Side-chain swaps in a minibinder against a ChsH2 OB-fold protein

The surface this binder covers is a patch of beta strands and neighbouring loops on a bacterial ChsH2 C-terminal OB-fold domain-containing protein. The binder, 67 residues long, pairs its backbone with one target strand and rests a helix against the adjoining side chains. Nothing here is measured: all structures and outcomes come from computational prediction.

Target sequence: MTAISAEPALYEVDEDGVPRLFGLRDSDGFVSYPFQEYGSENNGDHGDRVRRIALAGRGTVTAVTDIHLAPNHRVGAPYTLASIVLDEGPMVRSVLIDGRDAGIDTRVRAVTVTLERDSVQVAELRFTPITQGDR

Starting binder: SDERTYTVRALFRRPIGPGEELDVYMTMTARINGRNAREQILQFLLAYAEELPEAVLVEYTAEREPS

Computed backbone of the complex, before any changes:
């Protein structure tokens, strides 16, 4: 059963759960993600002066934090949040999958995690460090 | 790279029922370029608060670890 994207306007997922991200490029070459389809947040371009483009789904960590739950909360593993600049320019924040050793300048790629909501499989966007060879 | 490490301790408060609130204490270790560390730390705290619906950040401290 194929998971559906949690944000279909911003990314699609294939049968293997691999995301394909979209950005909105304006006439100045500025790329927005996330974006509103009605126009560019950078310069106000709209209509045929903006183009929805596929993004590579890769970026570079610019800040990272390991979050530890309080001692009175005995819940699971800590998680890592990162600020990521995508290769096309936009900055996003995301939880890192397998990100415990991530630091500034770590290369990352988009992935999804599948959650079940009311018998529907929903794919949510995350990022994970790129292994050697996929930089 | 001007990477610096901060230990951040934060207190959030959220409602859990009529007249009841829960205090949530959180610690994070942040590795950040030093130029805008305070802004980046705040942005991480606000991002964490989104995981706690109706939570309010009450206070926090950020201490830079010795290099």
């Amino acid at each position: 059963m194929t998971a559906i994207s949690a944000e279909p306007a911003l990314y699609e997922v294939d049968e293997d759960g691999v995301p394909r991200l979209f950005g909105l490029r304006d006439s100045d070459g500025f790329v927005s993600y996330p974006f509103q389809e009605y126009g560019s947040e950078n310069n106000g371009d709209h209509g045929d002066r903006v183009r929805r483009i596929a993004l590579a789904g890769r970026g570079t960590v610019t800040a990272v934090t390991d979050i530890h739950l309080a001692p009175n909360h005995r819940v699971g593993a800590p998680y890592t949040l990162a600020s990521i600049v995508l290769d096309e320019g936009p900055m996003v924040r995301s939880v890192l999958i397998d990100g415990r050793d991530a630091g500034i300048d770590t290369r990352v790629r988009a992935v999804t995690v599948t959650l079940e909501r009311d018998s529907v499989q929903v794919a949510e966007l995350r990022f994970t460090p790129i292994t050697q060879g996929d930089r | 790279s001007d990477e610096r490490t901060y230990t951040v301790r934060a207190l959030f408060r959220r409602p859990i029922g009529p007249g009841e609130e829960l205090d949530v204490y959180m610690t994070m270790t942040a590795r950040i370029n030093g130029r805008n560390a305070r802004e980046q730390i705040l942005q991480f705290l606000l991002a964490y608060a989104e995981e706690l619906p109706e939570a309010v950040l009450v206070e926090y401290t950020a201490e830079r670890e010795p290099s």

At the start, binder T27, T29 and R31 make backbone hydrogen bonds with target H68, D66 and V64, respectively. The R31 side chain also forms a salt bridge with target D66 and a hydrogen bond to the backbone of target A102. Binder M26 and M28 lie against target I67. From the binder's helix, F44 nestles among target A63, V64, T65, L81 and A82, while Y48 meets target I67 and Y79. Each design swaps binder residues in the running best, initially this starting sequence, and is compared with it.

Our model suggests that M to Y at position 28, together with N to R at position 33, hinders recognition of the target. M28, in the binder's second strand, lies against target T65 and I67, whereas N33, in the third, only grazes target T62 and I104. The variant cannot be placed reliably, so its contacts are unknown and neither swap can be singled out.

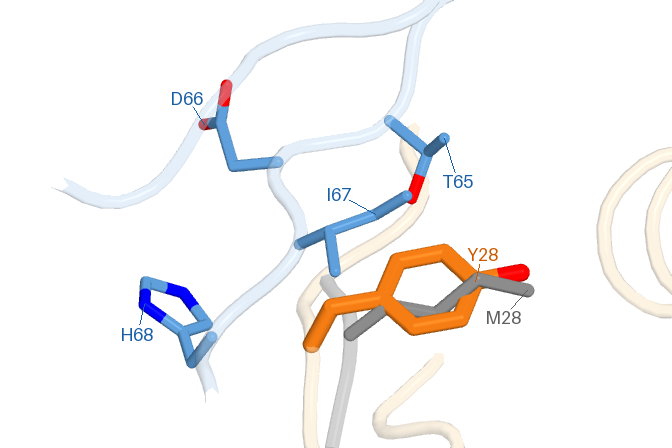
M to Y at position 28, overlaid on the earlier pose, with the old side chain gray, the new one orange, and target T65, D66, I67 and H68 blue. Here and below, any dashes link polar atoms that lie close in one sampled model; a bond that most other predictions lack is treated as absent in the text.

Binding is evaluated for Y to W at position 25 and I to V at position 32, which together are predicted to help greatly. Both strand positions stay peripheral: W25 brushes target P71 as well as L69, and V32 skims target A63 and I104 as isoleucine does. Binder Q40 gains contact with target A63, but the contacts hardly explain so large a gain. This design becomes the running best.

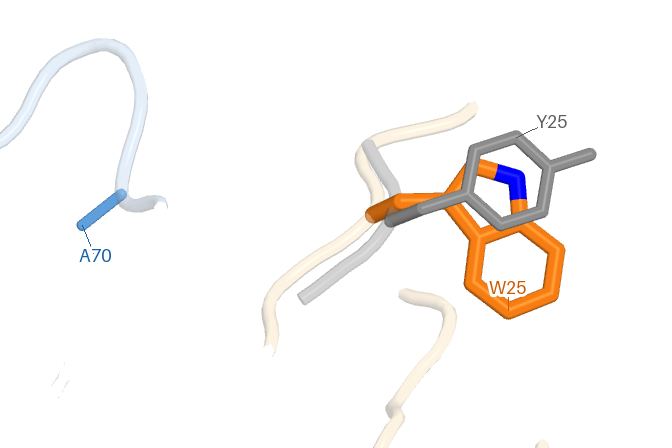
Y to W at position 25, with target A70.

With F to Y at position 44 in place, the binder is expected to bind far worse. In the running best, this helix residue touches target A63, V64, T65, L81, A82 and R93. Tyrosine retains only A63, and the binder sits differently. The added hydroxyl probably lacks room or a hydrogen-bonding partner in this largely nonpolar site.

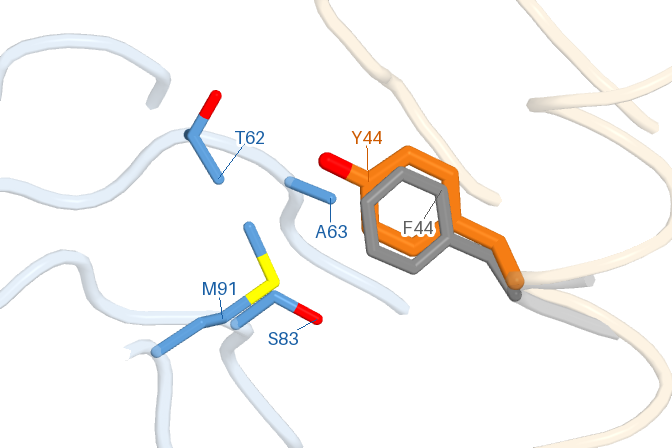
F to Y at position 44, with the old binder overlaid on the new pose beside target T62, A63, S83 and M91.

The next design tries R to Y at position 31 and Q to R at position 43; binding drops sharply, per the model. Y31, in the third strand, keeps the backbone pairing and packing with target V64 but loses the hydrogen bond to target A102. On the helix, Q43 only grazes target R93, whereas R43 presses a second positive charge against it. Either change could be costly.

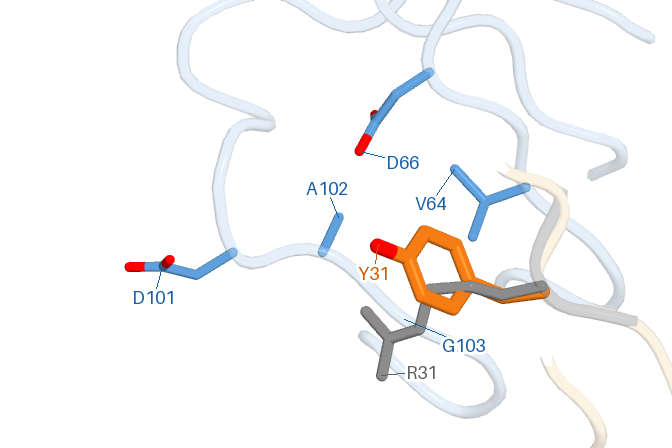
R to Y at position 31, with target V64, D66, D101, A102 and G103.

With M to R at position 28 and R to L at position 31, the binder's predicted hold loosens greatly. One swap puts a charge where methionine covers target T65 and I67, and the other removes the side chain that bonds to target A102. No dependable placement emerges to show which matters more.

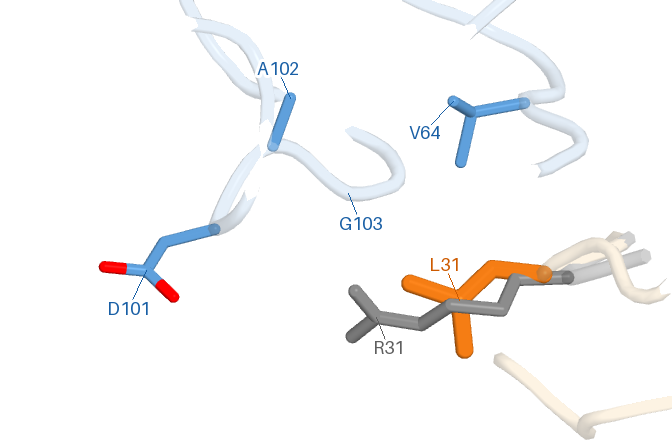
R to L at position 31, overlaid on the earlier pose, with target V64, D101, A102 and G103.

Our model suggests that R to M at position 31, with V to I at position 32, strongly hinders recognition. M31 preserves the backbone pairing with target V64 but loses the packing there and the bond to target A102, for which methionine has no side-chain donor. Position 32 stays marginal. Elsewhere, binder N33 and Y48 gain contacts while Q40 leaves target A63. Losing arginine is a plausible cause, though this pair does not isolate it.

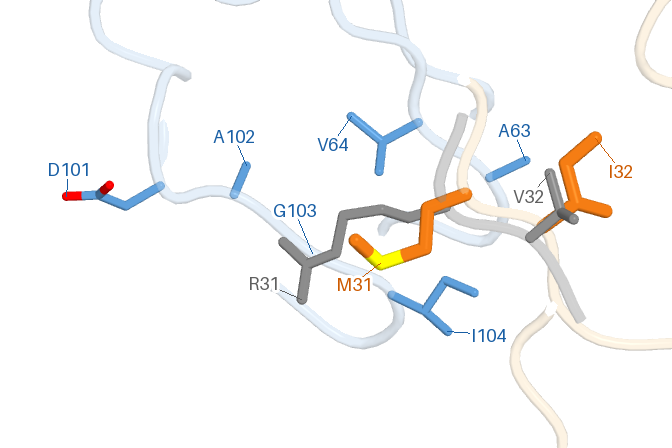
R to M at position 31 and V to I at position 32, with target A63, V64, A102 and I104.

Binding is evaluated for R to I at position 14 and F to D at position 44, which are predicted to hurt severely. Position 14, in the first strand, gives up only a faint touch on target N72. D44 forms a hydrogen bond to target T65 and a salt bridge with target R93, but the ring's broad packing disappears. Polar bonds seem a poor trade here, perhaps because burying a charge means stripping away its water.

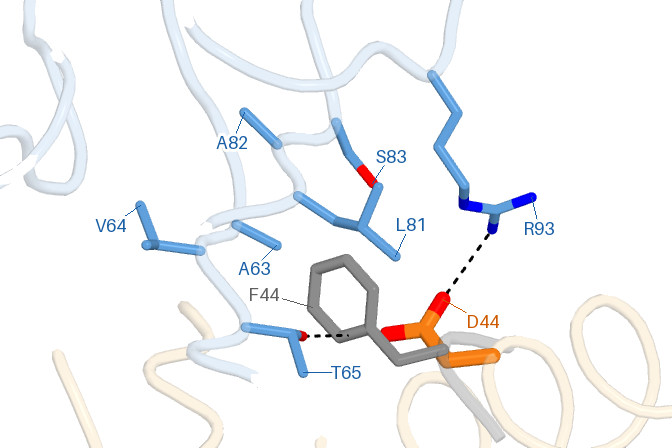
F to D at position 44, with target A63, T65, L81 and R93.

With F to L at position 44 and Y to F at position 48 in place, the binder is expected to bind worse. The pose changes, leaving L44 against target A63 alone. Y48 touches target A70 and H73 and bonds to the backbone of target P71, whereas F48 takes over much of the site vacated by F44. That site appears to favor a phenyl ring, even from one helical turn away.

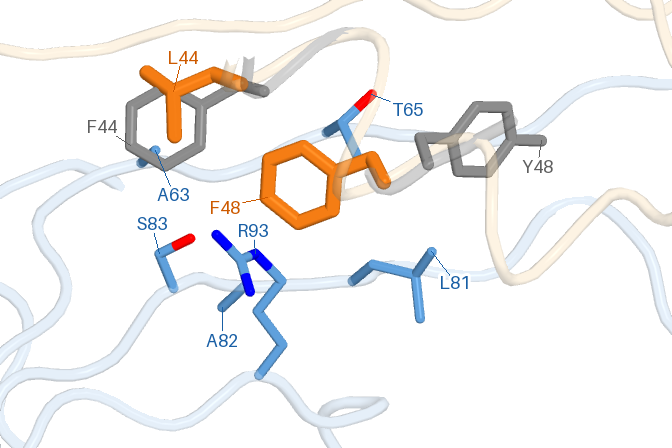
Y to F at position 48 and F to L at position 44, with the old binder overlaid on the new pose beside target A63, T65, L81 and R93.

The next design tries W to E at position 25; binding rises, per the model. Tryptophan skims target L69 and P71, and glutamate merely brushes target A70, while binder Q40 gains a hydrogen bond to target S83. A charged side chain may suit this fringe position, but the local contacts offer no clear reason. E25 joins the running best.

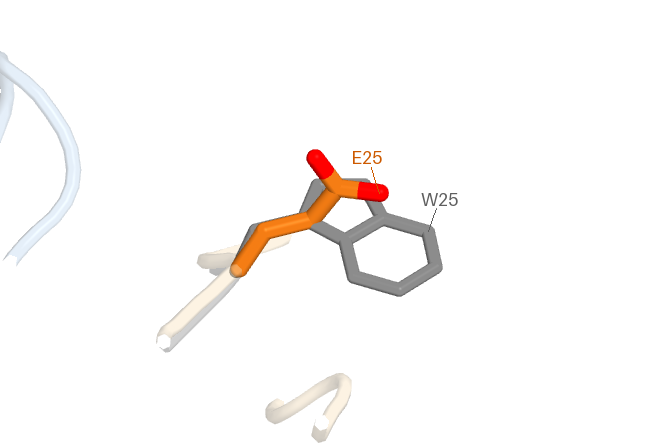
W to E at position 25, with no target residue near enough to draw.

With M to W at position 28 and F to L at position 44, the modelled hold loosens. W28 still covers target T65 and I67, and L44 keeps the phenylalanine's partners except target R93. However, binder T27 and T29 lose their backbone bonds to target H68 and D66, while new contacts form around target T62 and A63. The bulky tryptophan may disturb the strand pairing, or the smaller leucine may fill its site less well.

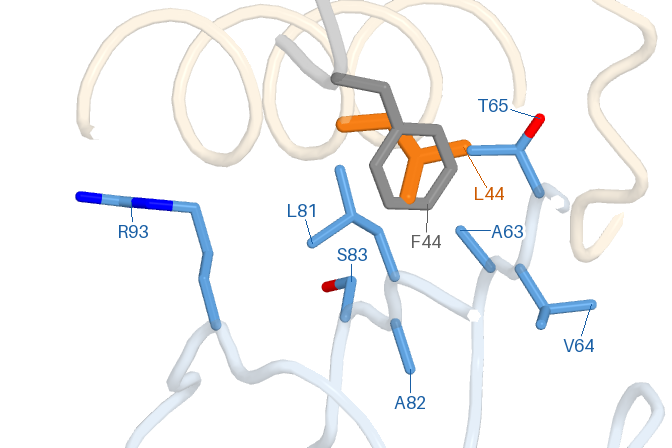
F to L at position 44, with target A63, V64, T65, L81, A82 and R93.

Our model suggests that R to N at position 31 greatly hinders recognition. Asparagine keeps the backbone bond with target V64 and touches target I104, but loses the V64 packing, the salt bridge with target D66 and the bond to target A102. Because this swap comes alone, it points to arginine's reach and positive charge, consistent with the earlier replacements here.

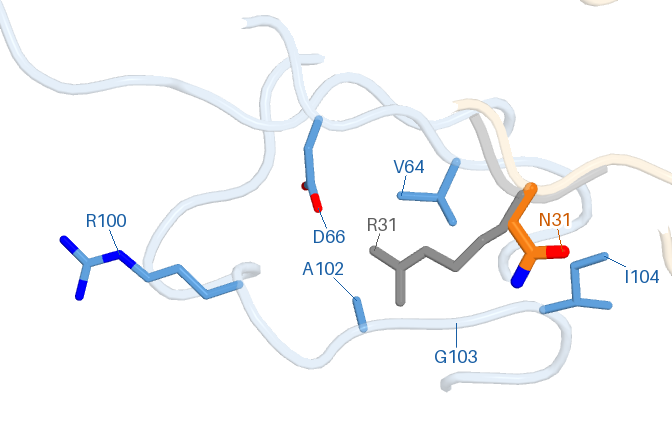
R to N at position 31, with target V64, D66, A102 and I104.

Binding is evaluated for A to L at position 47, which is predicted to hurt. On the helix, alanine scarcely reaches target L81 and R93. Leucine presses on both, but binder F44 loses its contact with target R93. The larger side chain may gain its packing at its neighbour's expense.

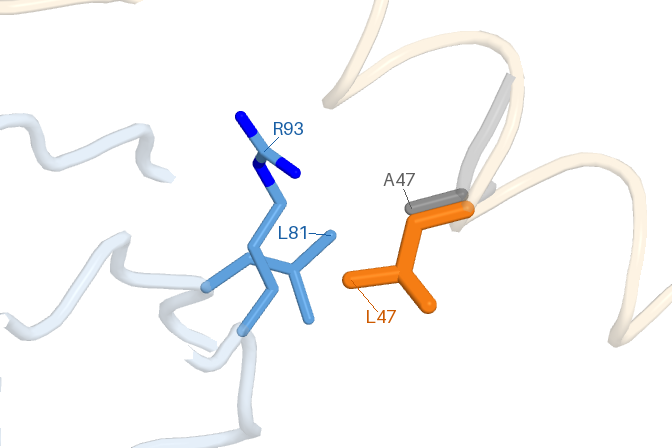
A to L at position 47, with target L81 and R93.

With L to E at position 22 and A to P at position 30 in place, the binder is expected to bind better. Position 22 makes no lasting target contact either way. In the loop between the second and third strands, A30 only grazes target V64 and T65, whereas P30 sits against T65. Binder Y48 and L52 also gain contact with target P71. Proline restricts the backbone and may steady the loop, though E22 could contribute. Both swaps enter the running best.

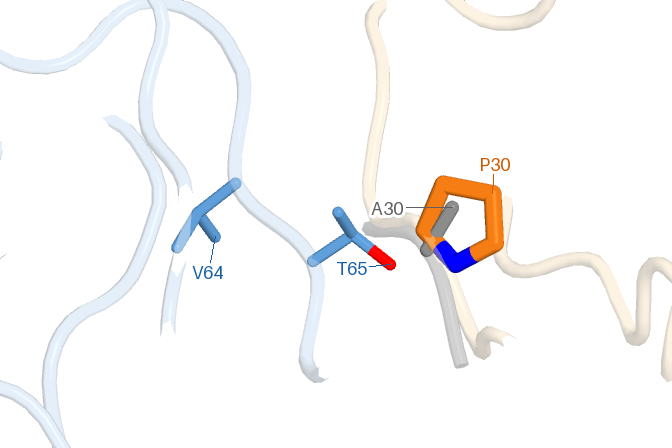
A to P at position 30, with target V64 and T65.

The next design tries F to Q at position 44; binding falls steeply, per the model. A flexible polar amide replaces the ring lying against target A63, L81 and their neighbours. The variant has no reliable placement, so lost nonpolar packing is a likely but unconfirmed explanation.

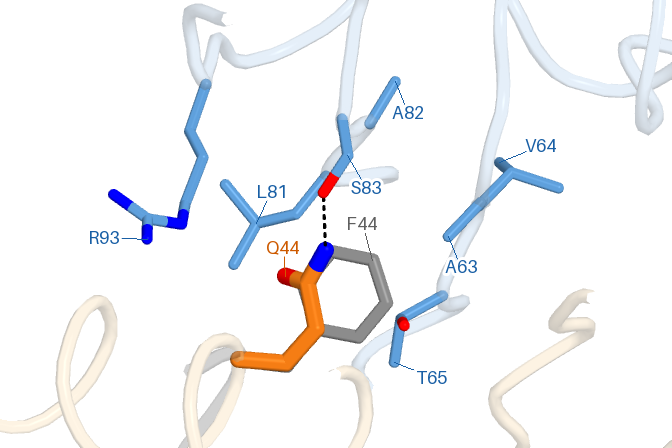
F to Q at position 44, with target A63, T65, L81 and R93.

With E to I at position 25 and T to S at position 27, the predicted hold is essentially unchanged. I25 adds packing and a backbone bond with target A70, where E25 only brushes target L69. S27, lacking threonine's methyl group, keeps the backbone bond with target H68 but loses the packing, and binder E51 loses its salt bridge with target R74. Gains and losses may cancel, and neither swap is kept.

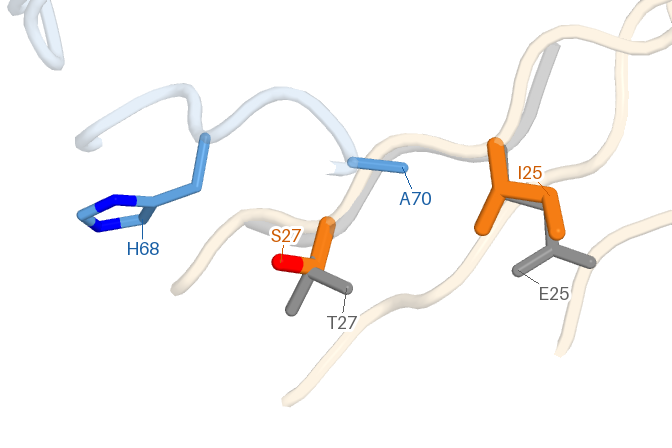
T to S at position 27 and E to I at position 25, with target H68 and A70.

Our model suggests that P to Q at position 30 hinders recognition. Glutamine still touches target T65, and contacts appear around target H68, L69 and P71. However, binder T29 loses its bond to target T65, and binder Q40 parts from target A63 and S83. Proline's value may therefore lie in shaping the loop more than in the contact itself.

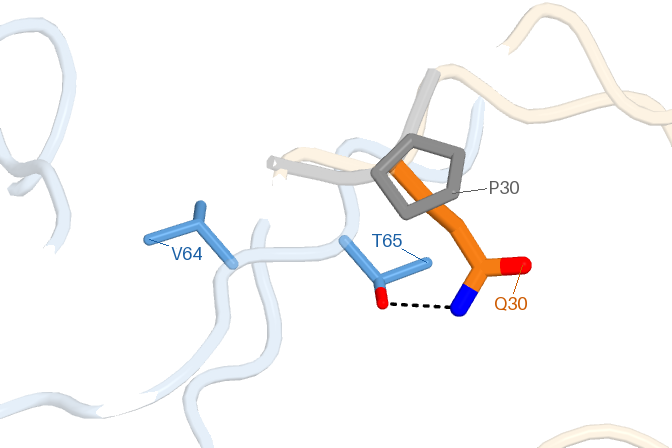
P to Q at position 30, with target V64 and T65.

The best design overall carries L to E at position 22, Y to E at position 25, A to P at position 30 and I to V at position 32. It has a confidently modelled interface and is predicted to bind far better than the start.

Final binder: SDERTYTVRALFRRPIGPGEEEDVEMTMTPRVNGRNAREQILQFLLAYAEELPEAVLVEYTAEREPS

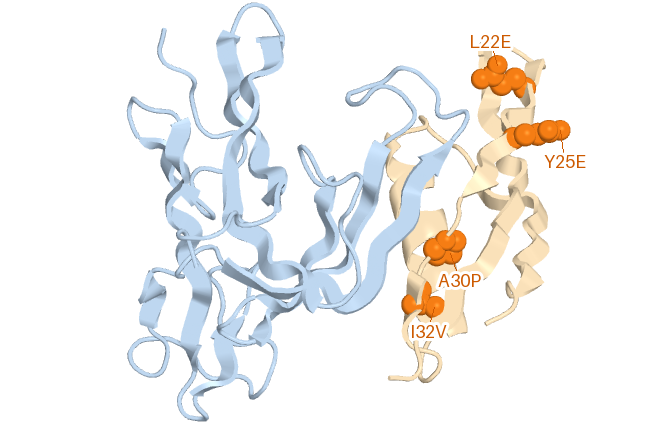
The final complex, with the target pale blue, the binder pale orange and side chains that differ from the start as orange spheres.

Against this target, the predictions favor a binder that pairs its backbone with target V64 and H68 through positions 31 and 27, and covers target I67 with methionines at 26 and 28. The clearest preferences are phenylalanine at 44, on the patch around target A63 and L81, and a long, positive arginine at 31, although its polar contacts vary between models. Proline suits position 30, a small residue suits 47, and glutamate outperforms tryptophan at 25. Binder Q40, Q43 and E51 add polar links to target S83, R93 and R74. The predictions disfavor polar groups at 44, replacing R31 and extra bulk at 47. Less certainly, since these swaps come only in pairs, they also disfavor leucine at 44, aromatic or positive residues at 28, and a positive charge at 43 beside target R93.